Q: What is the target?

A: It is an Erysipelotrichaceae enzyme, the [ribosomal protein bS18]-alanine N-acetyltransferase, or possibly one domain of it.

Q: The target sequence is MIIREMELNDLSEVFEIEKSIFSSYWSISDYRYELIENPYSKYYILEENNRVIGYVGYWITFDIAQITTIGILKEYQGKGYSNNLMKKVIEDVNKSKCENISLEVRVSNKTAISLYEKYGFQIVNIRKSYYSDNHEDAYLMVKPLGENL

The starting design, an 84-residue minibinder, is EGARLPREDRPYMYRLGALWRRVYPELRRASEGEVPALRARLRREALRIHAEYGGDPAWGRSQIRHLLRQFDADAARFAREAAQ

Computed backbone of the complex, before any changes:
Amino acid sequence: MIIREMELNDLSEVFEIEKSIFSSYWSISDYRYELIENPYSKYYILEENNRVIGYVGYWITFDIAQITTIGILKEYQGKGYSNNLMKKVIEDVNKSKCENISLEVRVSNKTAISLYEKYGFQIVNIRKSYYSDNHEDAYLMVKPLGENL
Amino acid sequence: EGARLPREDRPYMYRLGALWRRVYPELRRASEGEVPALRARLRREALRIHAEYGGDPAWGRSQIRHLLRQFDADAARFAREAAQ
Repeated sequence: MIIREMELNDLSEVFEIEKSIFSSYWSISDYRYELIENPYSKYYILEENNRVIGYVGYWITFDIAQITTIGILKEYQGKGYSNNLMKKVIEDVNKSKCENISLEVRVSNKTAISLYEKYGFQIVNIRKSYYSDNHEDAYLMVKPLGENL
Repeated sequence: EGARLPREDRPYMYRLGALWRRVYPELRRASEGEVPALRARLRREALRIHAEYGGDPAWGRSQIRHLLRQFDADAARFAREAAQ
């Protein structure tokens, strides 16, 4: 199992995972923009046996970090790989001076919510009708970054 | 399926980020007396961007608060560096 920076050559595999697990998925051109044009972004892939099986992305903007996406290919879900991706993001962001990490998650996604709570994220608000596909609300979840160290 | 930033928020955050990228070098070069006017301009431009944002207005305003805090932190840091 390897975590490495996402590259343009990964995007076809990333896009196939994206389409399979998100109902409101980003396009290849969205991901290309993130890799080439967005200076605030960082994206990693998770490889197992030379196969892209997951990815994570975040922005550091102003004084906060925002997780923009986490995805794991369906047949690899429930095996703990999301912990590896979460740890990578938290390690990276702890090297910055951000006050917190935030993310949005469907209110129905109890599994993801439980994972984020394990890492110290707390629900702080509801963003109403946030997801355009079915008008589902999002929880805004925030992990305060601790004092120094 | 994990966390996902919907496509609707991306243009808003991209515009705020681009605004900050334009202002940051001006702040680095600004004299102490210029900082309040630069801050006011940053706030006005961020509010214009927010006026066009069609998503959650409270969340959109919170991003402007974070932008202004980053401005203030960097301004204070540059002032300390200049005093050394």

Where is the site?

A: The binder's N-terminal loop runs along the target's T68 to I70, beside W26 and E104. Its first and third helices cover the target's W59, Y40, F62, D63 and R127. All structures and outcomes here are computed, not measured, with each effect judged from a predicted interface.

Q: What does the binder substitution D56Y do?

A: It gives a predicted loss. The loop aspartate forms a salt bridge with the target's R127, which neutral tyrosine cannot replace. The candidate has no reliable pose, so that explanation is tentative.

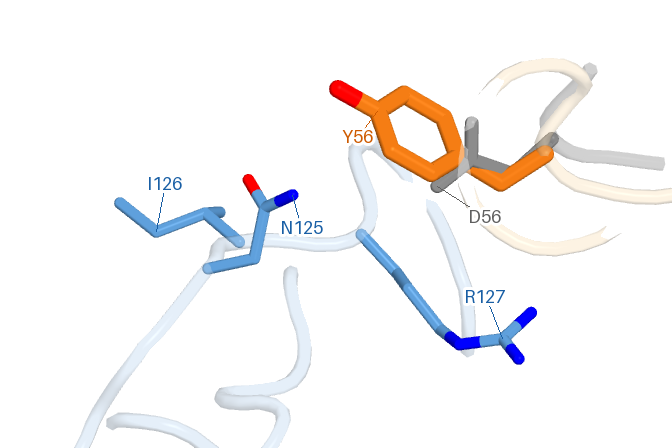
D56Y near the target's N125 and R127, with the old side chain gray, the new one orange and target residues blue. Dashes in these pictures mark polar contacts in a single prediction; the text goes by what most predictions agree on, which may be fewer bonds.

Q: And M13L, in the first helix?

A: Predicted binding is reduced. Both residues rest against the target's W59, so the immediate contacts do not explain it, although the binder's L5 loses a backbone hydrogen bond to the target's W26.

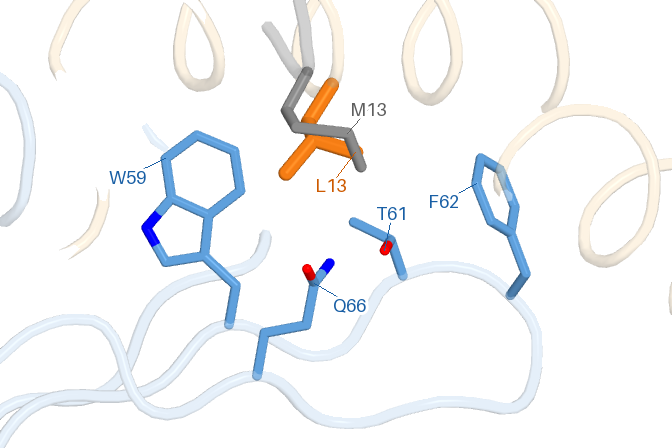
M13L beside the target's W59 and T61.

Q: What about G2W, Q63L and H66W together?

A: The predicted loss is large. Originally, G2 pairs backbones with the target's I70, Q63 grazes the surface, and H66 hydrogen-bonds to the target's D63. Two tryptophans may crowd the interface, but the pose is uncertain and no single substitution can be blamed.

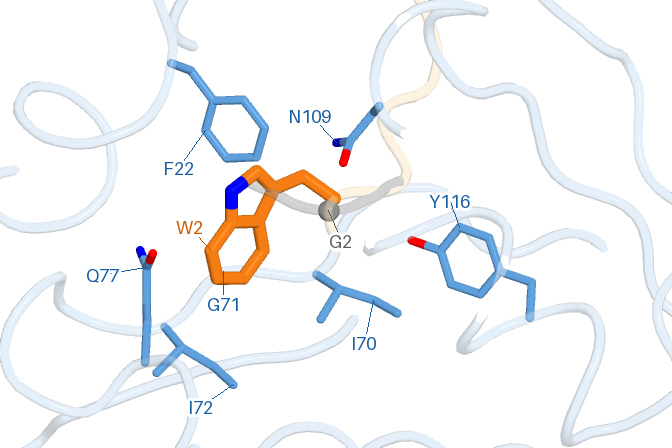
G2W near the target's F22 and I70.

Q: How does R21L fare?

A: It is predicted to diminish binding. This first-helix arginine lies across the target's P39 and Y40, while leucine reaches only Y40, suggesting that length matters.

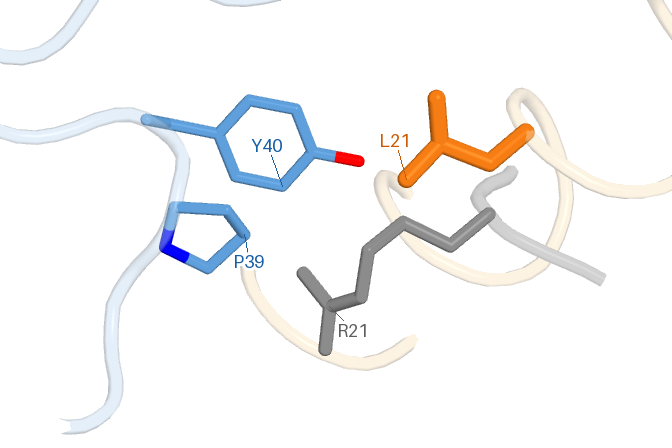
R21L beside the target's P39 and Y40.

Q: And E1T, at the N-terminus?

A: Predicted binding is essentially unchanged, so E1 stays. Threonine gives up contact with the target's F22 and a salt bridge to R106, but keeps a backbone hydrogen bond to N109 and adds one to I21.

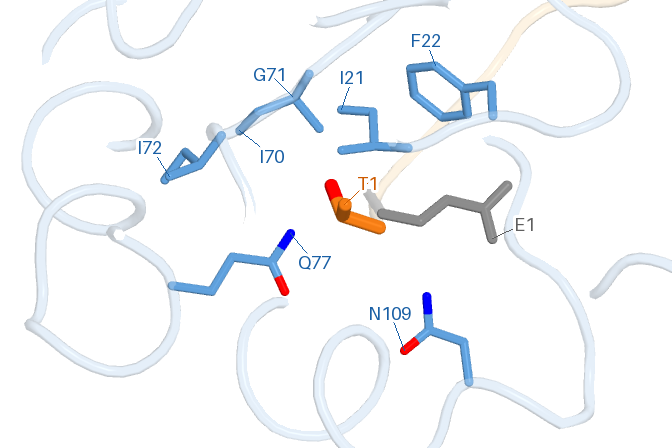
E1T near the target's I21, F22 and N109.

Q: What happens with G17I?

A: There is a predicted gain, making this the best design so far. Glycine offers only a backbone hydrogen bond to the target's Y40. Isoleucine instead nestles against Y40 and T61, probably filling vacant space, and its side chain suits a helix better than glycine does.

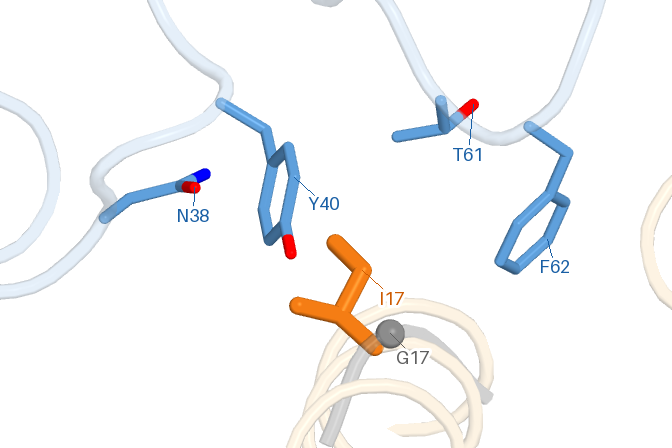
G17I beside the target's Y40 and T61.

Q: With I17 in place, what does E1D do?

A: Predicted binding holds level, and E1 is retained. In this model either acid makes just a backbone hydrogen bond to the target's N109, which needs no particular side chain.

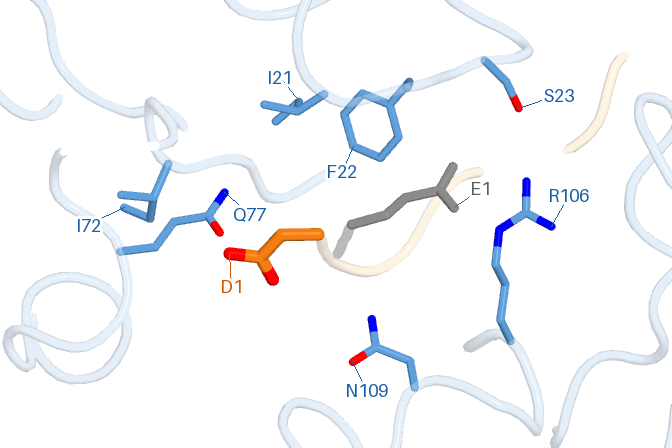
E1D near the target's R106 and N109.

Q: And P6S, just before the first helix?

A: It is predicted to boost binding greatly and is carried forward. Serine keeps proline's contact with the target's Y130 and adds a backbone hydrogen bond to it. Removing the ring frees an amide NH and may let the loop settle: the binder's A3 now fits against the target's I70 and Y116, and R4 regains backbone pairing with E104.

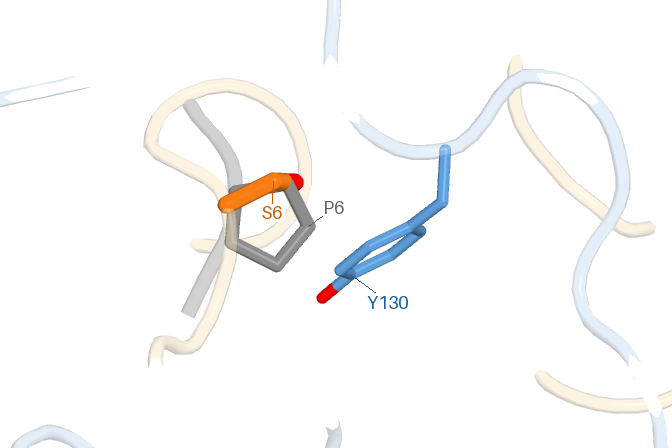
P6S beside the target's Y130.

Q: What about combining M13Y, L67M and A73R?

A: Predicted binding is improved, and all three join the best design so far. Y13 keeps methionine's contacts with the target's W59 and T61 and adds a hydrogen bond to T61. In the third helix, M67 meets the target's F62 as leucine did, while R73 forms a salt bridge with D63, beyond alanine's reach. The credit cannot be divided among them.

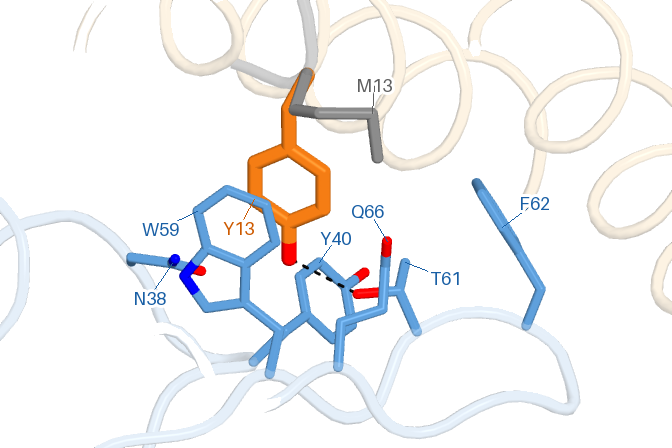
M13Y near the target's W59, T61 and Q66.

Q: What follows from Y13L?

A: A large predicted loss. Leucine still touches the target's W59 but loses both the contact and the hydrogen bond with T61. As leucine also trails methionine, it may simply be too short.

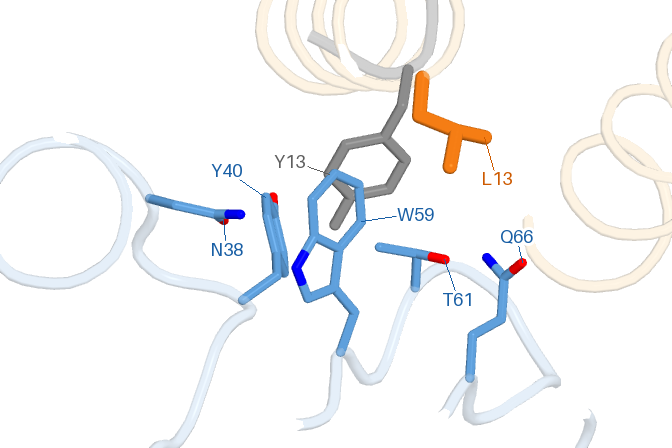
Y13L near the target's W59 and T61.

Q: And Y13K?

A: Predicted binding is about the same, so Y13 stays. Lysine's long chain lies against the target's W59 and T61, and its tip hydrogen-bonds to T61 and Q66. Reach and a polar end appear to matter more than an aromatic ring.

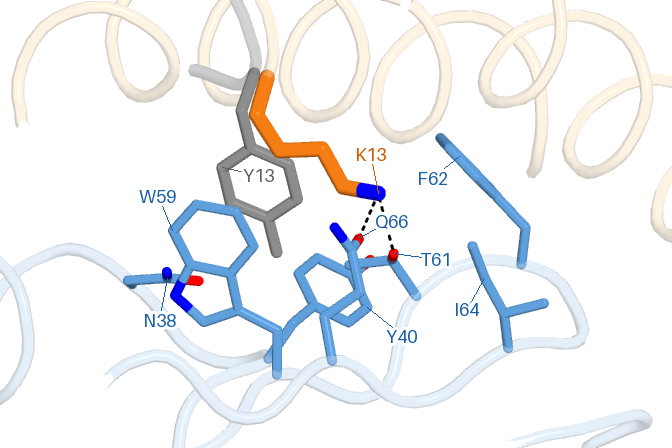
Y13K near the target's W59, T61 and Q66.

Q: How does R10M compare?

A: There is no clear predicted change, and R10 is kept. In the first helix, methionine gives up the salt bridge to the target's D30 and contact with W59, yet lies against W26, D30 and E34. The charge seems dispensable.

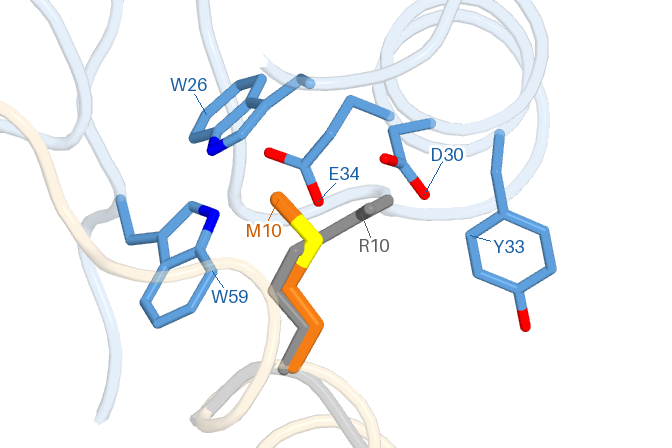
R10M near the target's W26, D30 and E34.

Q: What do A3L, S6L and D56A do together?

A: They are predicted to diminish binding sharply. L3 touches more of the target's I67 to T69 strand, but neighboring G2 and R4 lose backbone pairing with the target's I70 and E104, hinting at crowding. L6 lacks the hydrogen bond to the target's Y130, and A56 loses the R127 salt bridge. Any of these could contribute.

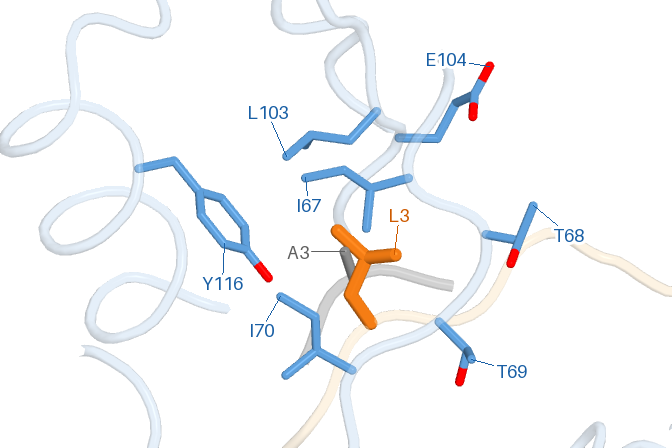
A3L among the target's T68, I70, L103 and Y116.

Q: And A3H with R10Y and H66K?

A: Predicted binding is greatly reduced, with no trustworthy pose. Histidine may not fit alanine's place by the target's L103 and Y116, and the other substitutions replace partners of the target's D30 and D63. The cause remains unresolved.

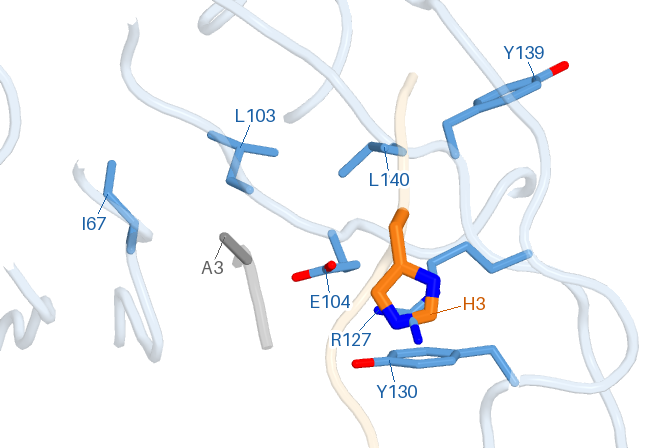
A3H laid onto the earlier design's pose, near the target's I67, L103 and E104.

Q: What about W59G, in the binder's third helix?

A: This brings a large predicted loss. Tryptophan lies against the target's R127 and hydrogen-bonds to Q66, whereas glycine only brushes R127. It probably leaves a cavity and may loosen the helix.

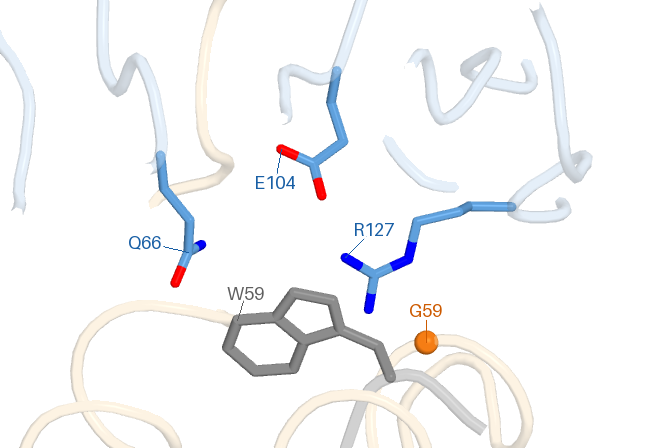
Binder W59G near the target's Q66, E104 and R127.

Q: And E1Q?

A: Predicted binding is effectively unchanged, so E1 remains. Glutamine loses the target's F22 and R106 but keeps the backbone hydrogen bond to N109, again suggesting a tolerant position.

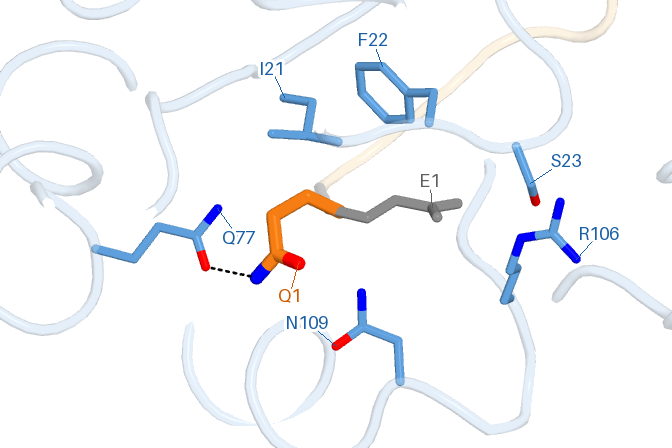
E1Q near the target's F22, R106 and N109.

Q: Which design is best overall?

A: The one carrying P6S, M13Y, G17I, L67M and A73R, with a confidently modelled interface and a large predicted gain over the start.

Its sequence is EGARLSREDRPYYYRLIALWRRVYPELRRASEGEVPALRARLRREALRIHAEYGGDPAWGRSQIRHMLRQFDRDAARFAREAAQ

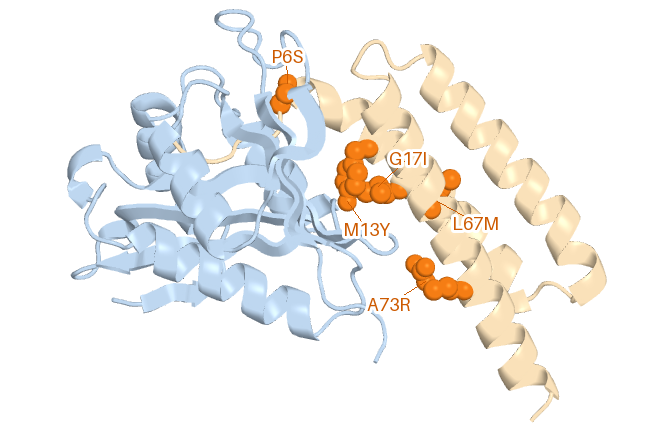
The final complex, target pale blue and binder pale orange, with side chains that differ from the start as orange spheres.

Q: What does this target want from a binder?

A: The predictions favor an N-terminal loop that pairs backbones with the target's T68, I70 and E104. In that loop, R4 forms a salt bridge with the target's E18 and L5 rests on W59, though neither is varied. At binder position 6, serine is strongly preferred to proline beside the target's Y130.

In the first helix, they favor a long, polar-tipped residue at 13 to reach the target's T61, hydrophobic isoleucine at 17 against Y40, and a long arginine at 21 spanning P39 and Y40. Around the target's R127, they favor the binder's acidic D56 and bulky W59. The binder's H66, M67 and R73 cover the target's F62 and D63, but their individual value is unknown. Position 1 tolerates several polar residues, and 10 accepts methionine.

The predictions argue against leucine at 13 or 21, tyrosine at 56 and glycine at 59. Bulk at 2 or 3 is also suspect, although that evidence comes only from combined substitutions.